# A helical minibinder against the exposed strands of uS5

The site on small ribosomal subunit protein uS5 from Magnetococcus marinus mixes hydrophobic side chains with acidic and basic ones along a stretch of strand, beside a helix and loops. A binder has to cover the nonpolar surface while leaving nearby charges and backbone groups with a partner or access to water. All structures and effects described here come from computation, with nothing measured experimentally.

Target sequence: MSQREKKNQEAVYESESEFIEKLVAIKRTAKVVKGGSRFNFSAIVVVGDGKGSVGYGLGKAKEVPEAIRKATDQAQKQMIKVEIKDGRTIFHETIGRFGAGNVVLRPASAGTGIIAGGSMRPIFEAIGISDVLAKSTGTSNPHNLIKATFAALQNISPPKRVAAKRGLAAKNVRIRD

Starting binder: GDDDDDGPLSKEKVEEEGGFKNAEELLKYIKKHGYKEAAKEILKKVPDPAKALKLLLKVIGEHPGIDESKFENLINLLIEYHNEAKQLQFEKKQ

The predicted pose of the binder on its target:
């Protein structure tokens, strides 16, 4: 019993299946198959560890809980890692695009909160960003917005990669000056 | 209520399971009371947000000519409740 209670508390720290799970979008899809009309549900789920690791997945099933489970399973298999500034925000402004989706993310000061459209907010909650300004243009399609947001997050250059990029930028600055 | 597939789900039964019999009635309710009150009515009868989402999407889908964007706020609020319920269940285990 005490061993089990310790394991439950430490399972929060150790279990890879104990991700933060956020349903981002769910819709009904009309599916016409041989044998008649059927409903499927399409779910988009974001998972994250609250520490910079985040993934998204798409699941389709006849039942909403099953579509969510499938999306969750997919999201866990395709996670990215993003360096989070001060455990709360991003290091610099970044832009991401997918299809008609165009997303701009900006760092925000402590206490600002997540200023984002509905489809983007769960991503920041799952990844562990508490202060960010996010704007989208072009589309309100949740799938395109999520992909654009992930593209923007992947463009974040952590300090180590900035050192390599700074070397290139320093050469460019001297040329231009 | 006269369809055999939905015959047992009379107006009274639909009202108890989600409080609304069709997308038009739900939309009228949203216009009159707001989507937050609509979510409360749905969750009062269907406390599981995932099941509430299934019901809502089924109701909306029965009217393919209706502007589905009118329900976006309600869907998103139910999604938030689903996510909050999952988080609370997780915290309760600790």
């Amino acid at each position: 019993m005490s061993q089990r209670e310790k394991k439950n508390q430490e399972a929060v720290y150790e279990s890879e299946s104990e991700f933060i799970e956020k349903l981002v979008a769910i819709k009904r899809t009309a599916k016409v198959v041989k044998g008649g009309s059927r409903f499927n549900f399409s779910a988009i789920v974001v998972v994250g560890d609250g520490k910079g690791s985040v993934g998204y997945g798409l699941g389709k099933a006849k039942e909403v809980p099953e579509a969510i489970r499938k999306a969750t399973d997919q999201a866990q298999k395709q996670m990215i890692k993003v360096e989070i500034k001060d455990g709360r925000t991003i290091f610099h402004e970044t832009i991401g695009r997918f299809g008609a989706g165009n997303v701009v993310l900006r760092p925000a000061s402590a206490g600002t909160g997540i200023i984002a459209g509905g489809s983007m907010r769960p991503i920041f909650e799952a990844i562990g960003i508490s202060d960010v300004l996010a704007k989208s243009t072009g589309t309100s399609n949740p799938h395109n917005l999520i992909k654009a947001t992930f593209a923007a997050l992947q463009n974040i250059s952590p300090p180590k990669r900035v050192a390599a990029k700074r070397g290139l930028a320093a050469k460019n600055v001297r040329i231009r000056d | 209520g006269d369809d055999d597939d939905d015959g047992p789900l009379s107006k009274e039964k639909v009202e108890e399971e989600g409080g609304f019999k069709n997308a038009e009635e739900l939309l009228k309710y949203i216009k009159k009371h707001g989507y937050k009150e609509a979510a409360k009515e749905i969750l009062k009868k269907v406390p599981d947000p995932a099941k509430a989402l299934k019901l809502l999407l089924k109701v909306i889908g029965e009217h393919p000519g209706i502007d589905e964007s009118k329900f976006e706020n309600l869907i998103n609020l139910l999604i938030e409740y689903h996510n909050e319920a999952k988080q609370l269940q997780f915290e309760k285990k600790q």

At the start, binder helix 4 sets Leu53, Lys54 and Leu57 against a surface that includes target Ile26, Phe41 and Val64. Helix 5 places Ile79, His82 and Asn83 around target Leu23, and Asn83 hydrogen bonds to its backbone. Further along, binder Lys86 pairs with target Glu21, and binder Phe90 meets target Glu18. Each step mutates the parent, meaning the best design so far, and is compared with it.

## Helix 5 along the strand and acidic loop

Step 1 makes His82Tyr, and predicted binding is about the same. Tyrosine lies against target Leu23 and Ile68 just as histidine does, so either ring appears to serve. Elsewhere, binder Gln89 reaches target Tyr13 while binder Phe90 loses target Glu18. The parent stays.

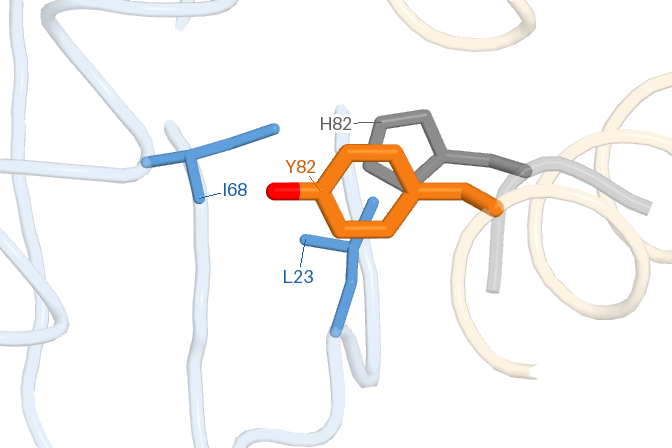
His82Tyr beside target Leu23 and Ile68, with the old side chain in gray, the new one in orange and target residues in blue. In every panel, a dashed line is a polar contact in that particular model; only those that persist from model to model count as bonds in the text.

Step 2, Phe90Tyr, is expected to enhance affinity. Phenylalanine rests only on target Glu18, whereas tyrosine also covers Phe19 and Ile20. A ring with a polar tip plausibly suits this junction of acidic loop and hydrophobic strand residue, although no hydrogen bond from the hydroxyl is seen. Tyr90 is carried forward.

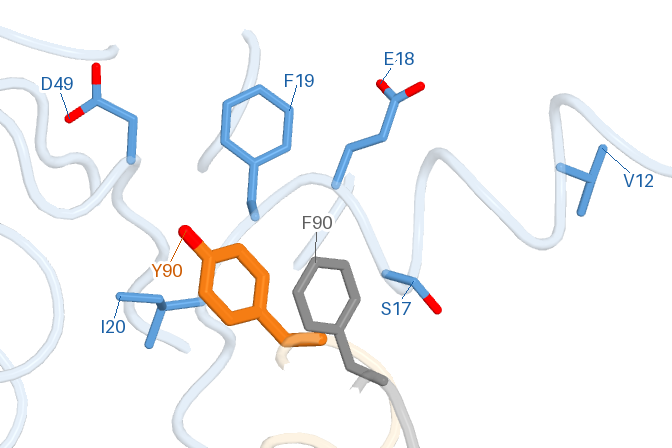
Phe90Tyr among target Glu18, Phe19, Ile20 and their neighbors.

## The hydrophobic surface from Ile20 to Phe41

Step 3 combines Leu57Tyr + His82Val and scores level with the parent. Binder Leu57 contacts target Ile26, Lys27 and Phe41. Tyrosine instead lies against Arg28 and Phe41, hydrogen bonds to the Ile26 backbone, and bonds to Arg28 through its own backbone. The smaller Val82 keeps target Leu23 but loses Ile68, and binder Leu53 and Ile79 both leave Ile26. Gains and losses may cancel, and neither mutation is kept.

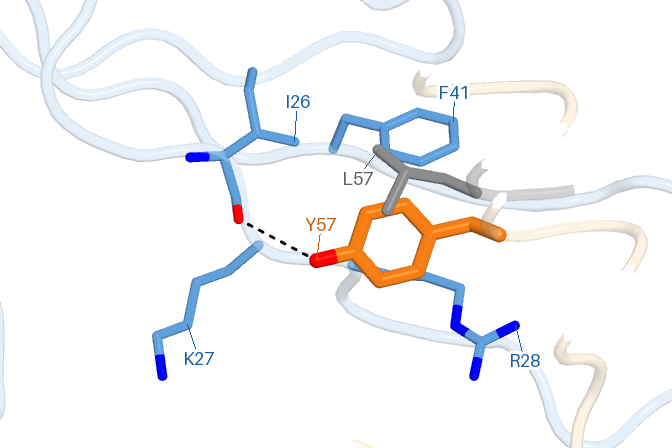
Leu57Tyr with target Ile26, Lys27, Arg28 and Phe41.

Step 4 repeats His82Tyr, now alongside Tyr90, and the predicted effect is neutral. Contact with target Leu23 and Ile68 is again preserved. New interactions elsewhere, including a salt bridge from binder Asp3 to target Arg38, bring no clear benefit, so histidine remains.

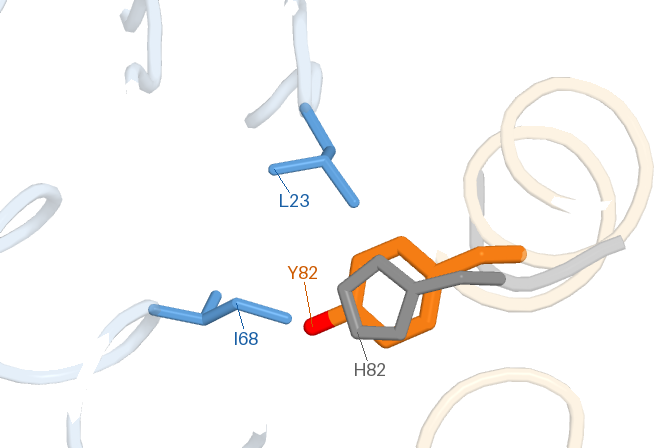
His82Tyr next to target Leu23 and Ile68.

With Leu57Ile in step 5, predicted affinity decreases. Isoleucine retains target Ile26, Lys27 and Phe41 and even adds Arg28, so the contacts do not explain the loss. One possibility is that its branch at the beta carbon, close to the backbone, sits less comfortably in helix 4. The parent keeps leucine.

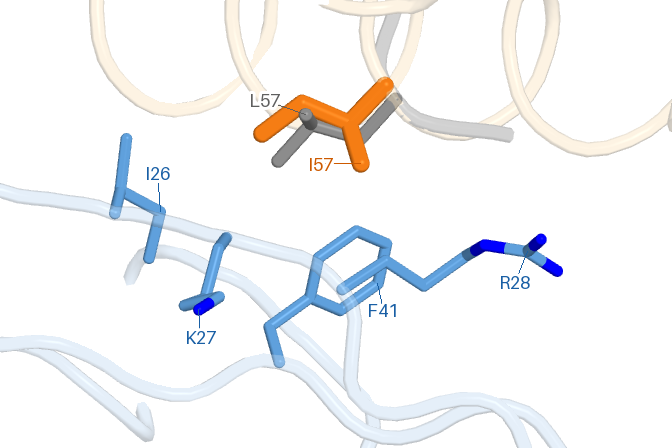
Leu57Ile against target Ile26, Lys27, Arg28 and Phe41.

Step 6 introduces Gly61Ile + Tyr90Trp, and predicted binding is far weaker. In the parent, Gly61 only grazes target Arg28, while isoleucine there meets Phe39 and Phe41. Trp90 keeps target Ile20 but trades Glu18 and Phe19 for Asp49. The binder shifts, taking its Leu53 off target Ile26 and breaking the salt bridge between its Lys54 and target Glu63. Added bulk may disturb how the helices sit, but the two mutations cannot be judged separately. Both are dropped.

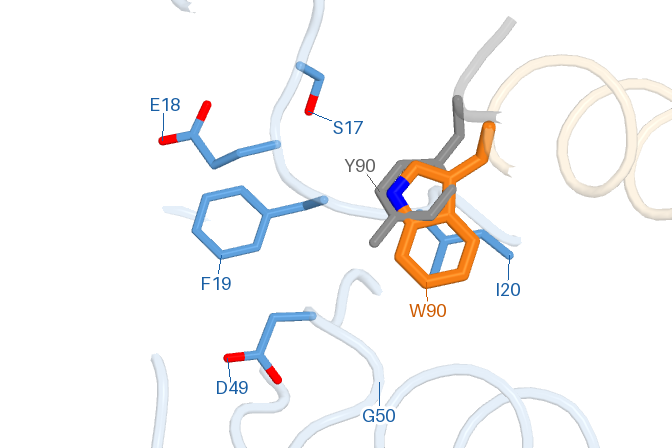
Tyr90Trp near target Glu18, Phe19, Ile20 and Asp49.

Leu57Phe, in step 7, leaves predicted affinity essentially unchanged and is not kept. The ring preserves leucine's contacts with target Ile26, Lys27 and Phe41, and the residue also touches Arg28 and hydrogen bonds to it through its backbone. There appears to be room for a larger side chain, which suggests that isoleucine's difficulty is one of shape.

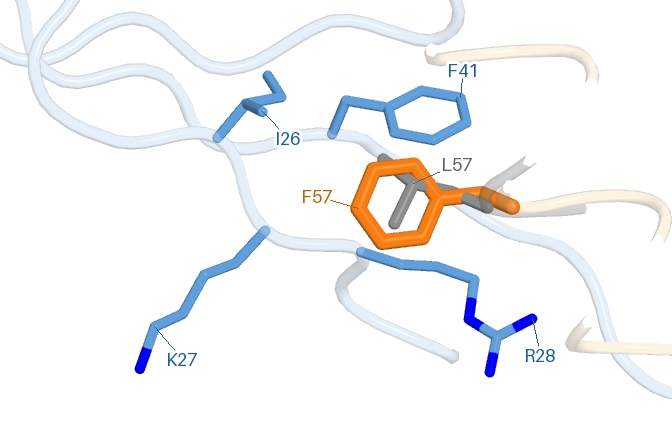
Leu57Phe alongside target Ile26, Lys27, Arg28 and Phe41.

Step 8, Ile79Tyr, scores far below the parent. Isoleucine spans target Leu23 and Ile26, a good match for a compact aliphatic group. With tyrosine the binder adopts a different pose, in which the ring meets target Glu21 and Leu23. The longer, polar-tipped side chain probably cannot fit the original arrangement, and Ile79 stays.

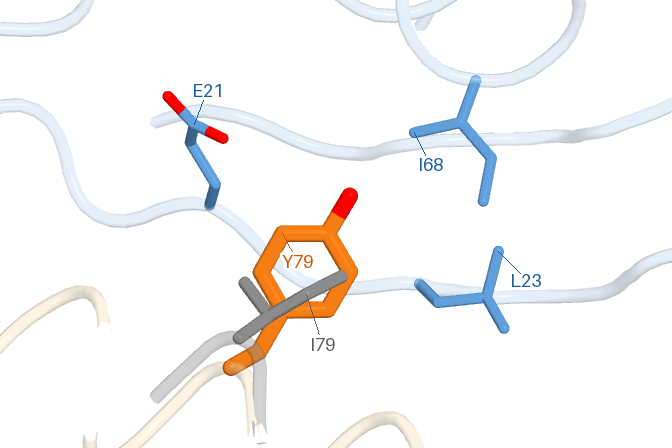
Ile79Tyr with target Glu21, Leu23 and Ile68, the old binder superimposed on the new pose.

## Helix 4 beside target Arg28 and Glu63

Step 9 makes Lys58Asn, and predicted binding is stronger. The lysine has no consistent partner on the target, whereas asparagine hydrogen bonds to target Arg28. A neutral amide can accept a bond from arginine, and removing a positive charge nearby may also ease repulsion. Asn58 joins the parent.

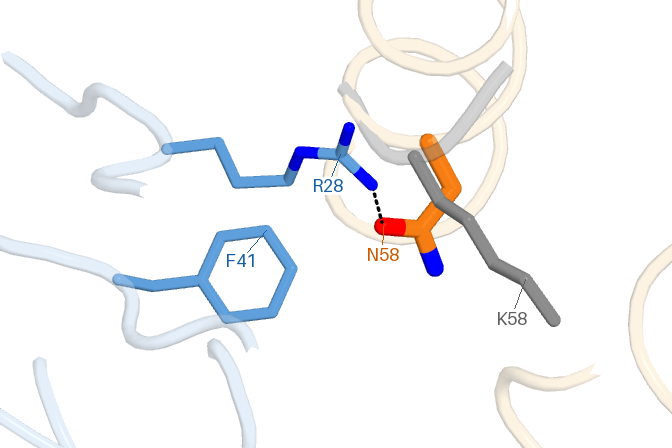
Lys58Asn beside target Arg28 and Phe41.

For Lys54Glu + Gln89Glu in step 10, the predicted effect is positive. Glu54 still lies against target Phe41, Glu63 and Val64, but a hydrogen bond to the Val64 backbone replaces lysine's salt bridge with Glu63. Val64 begins a target helix, where exposed backbone NH groups often suit a carboxylate. The pose shifts: binder Lys51 reaches target Pro65, and the binder backbone now bonds to target Arg28 from Asn58 instead of Gly61. Position 89 has no lasting target contact before or after, making Glu54 the likelier contributor, though no variant isolates it. Both mutations are carried forward.

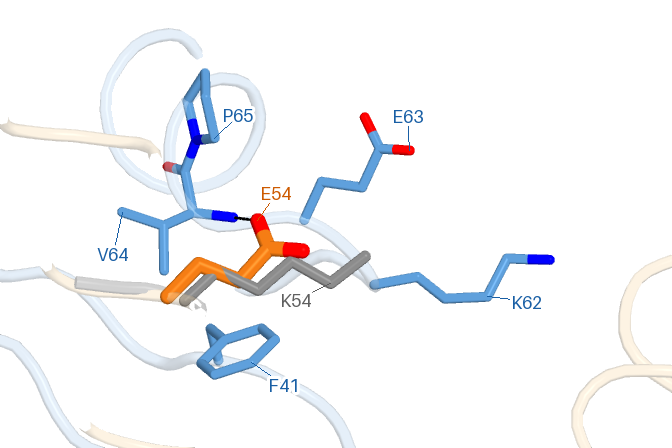
Lys54Glu with target Phe41, Lys62, Glu63, Val64 and Pro65.

## Helix 5 over target Ile26

Step 11, Ile75Val, makes no appreciable difference to predicted binding. Both side chains only brush target Ile26, so the missing methyl group probably matters little to the interface. Farther away, binder Lys93 gains a salt bridge to target Glu18 as Tyr90 loses contact with that residue. The parent is retained.

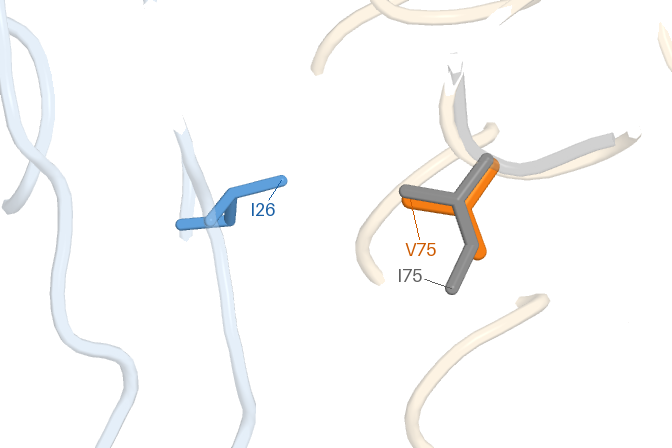
Ile75Val near target Ile26.

Ile79Leu in step 12 scores on a par with the parent and is set aside. Leucine holds target Leu23 but loses Ile26, while binder Lys93 picks up target Glu16. Taken with the tyrosine result, this suggests that position 79 tolerates different branching if the side chain stays aliphatic and similar in size.

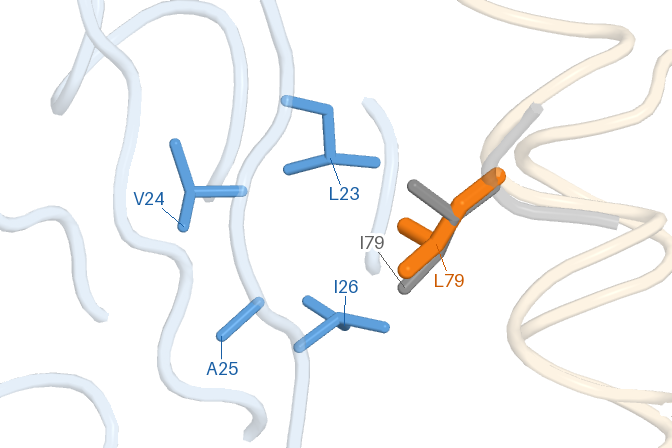
Ile79Leu along target Leu23, Val24, Ala25 and Ile26.

## The acidic loop and the adjoining strand

Step 13 makes Tyr90Met, which is expected to reduce affinity slightly. Methionine reaches target Ile20 but gives up Glu18 and Phe19. A thin, flexible chain seems to cover this loop less well than tyrosine's flat ring, and Tyr90 stays.

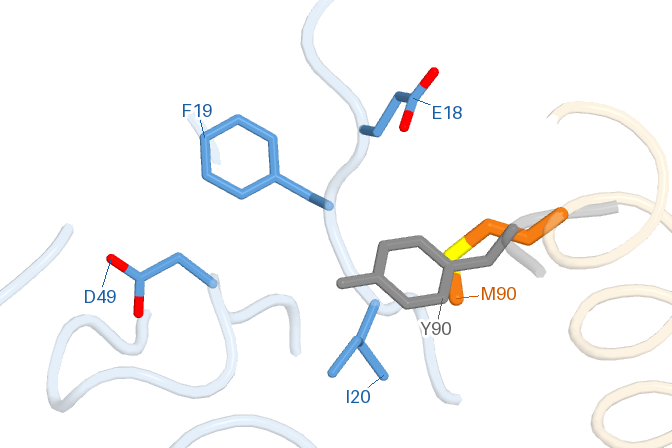
Tyr90Met with target Glu18, Phe19, Ile20 and Asp49.

In step 14, Asp3Met + Tyr90Arg leaves predicted affinity about where it is. Position 3, in a binder loop, has no stable target contact in either form. Arg90 rests on target Ile20 and hydrogen bonds to the Glu18 backbone, perhaps making up for the lost ring. Salt bridges also rearrange: binder Lys86 loses target Glu21, while binder Asp4 and Lys51 gain target Arg38 and Glu63, respectively. Arginine's own effect is therefore uncertain, and neither mutation is kept.

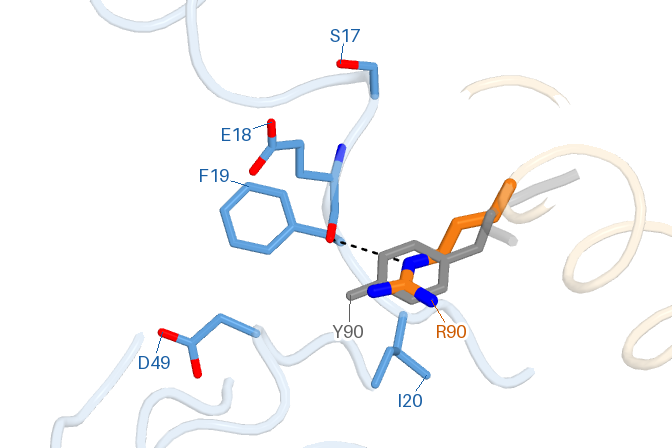
Tyr90Arg near target Ser17, Glu18, Phe19, Ile20 and Asp49.

Step 15 pairs Lys86Tyr + Lys93Phe, and the predicted effect is strongly negative. In the parent, Lys86 forms a salt bridge with target Glu21 and Lys93 touches target Ser17. The variant cannot be placed reliably on the target, so its new contacts are unknown. Exchanging positive charges for aromatic rings beside an acidic stretch is a plausible cause, but each mutation's share is unresolved. Both lysines remain.

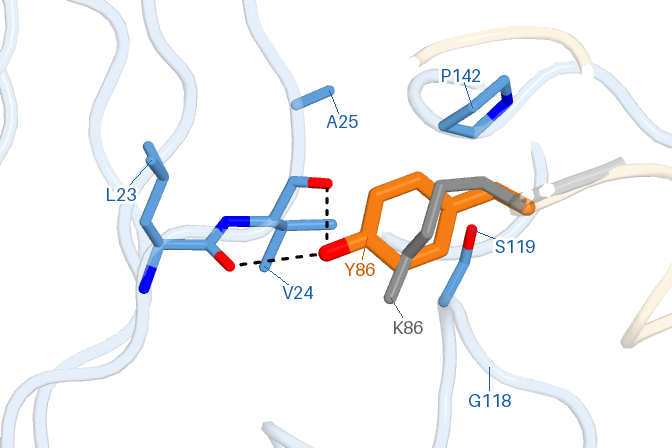
Lys86Tyr with target Leu23, Val24, Ala25, Gly118, Ser119 and Pro142, the old binder overlaid on the new pose.

Step 16 makes Leu57Tyr alone, and predicted binding is comparable to the parent's. Tyrosine keeps target Ile26 and Phe41, exchanges Lys27 for Arg28, and forms the same hydrogen bonds as in step 3. The pose shifts, however, and binder Asn58 loses its bonds to Arg28 while binder Leu53 leaves Ile26. The new interactions appear to replace existing ones for no net gain, and Leu57 stays.

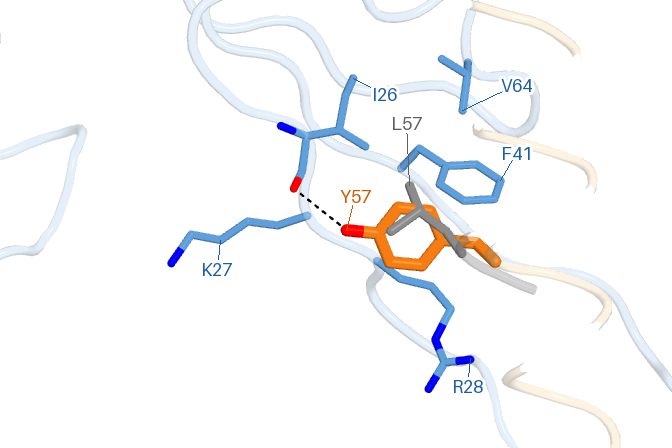
Leu57Tyr among target Ile26, Lys27, Arg28, Phe41 and Val64.

## The interface as a whole

The best design carries Lys54Glu + Lys58Asn + Gln89Glu + Phe90Tyr. Its predicted binding is far stronger than that of the starting binder, and its interface is modelled with confidence.

Final binder: GDDDDDGPLSKEKVEEEGGFKNAEELLKYIKKHGYKEAAKEILKKVPDPAKALELLLNVIGEHPGIDESKFENLINLLIEYHNEAKQLEYEKKQ

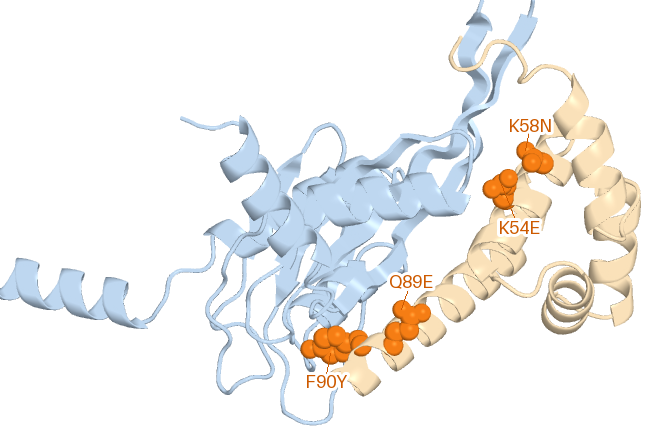
The final complex, with the target in pale blue, the binder in pale orange and side chains that differ from the start as orange spheres.

The predictions favor a hydrophobic center, with binder Leu53, Leu57 and Ile79 covering target Leu23, Ile26 and Phe41. Position 79 suits isoleucine or leucine, and position 57 accepts leucine, phenylalanine or tyrosine. Histidine and tyrosine serve about equally at 82, next to Asn83, which hydrogen bonds to the target backbone and is never varied here.

Around that center, they favor polar groups matched to their surroundings: a neutral acceptor at 58 for target Arg28, glutamate at 54 for the start of the target helix (tested only with Glu89), and tyrosine at 90 across target Glu18, Phe19 and Ile20. They also favor keeping lysines at 86 and 93, near the acidic stretch.

The changes to avoid, as modelled, are tyrosine at 79, isoleucine at 57 and, more mildly, methionine at 90, along with the pairs Gly61Ile + Tyr90Trp and Lys86Tyr + Lys93Phe. Extra contacts alone do not ensure higher predicted affinity, so each new side chain is best judged together with the interactions it displaces.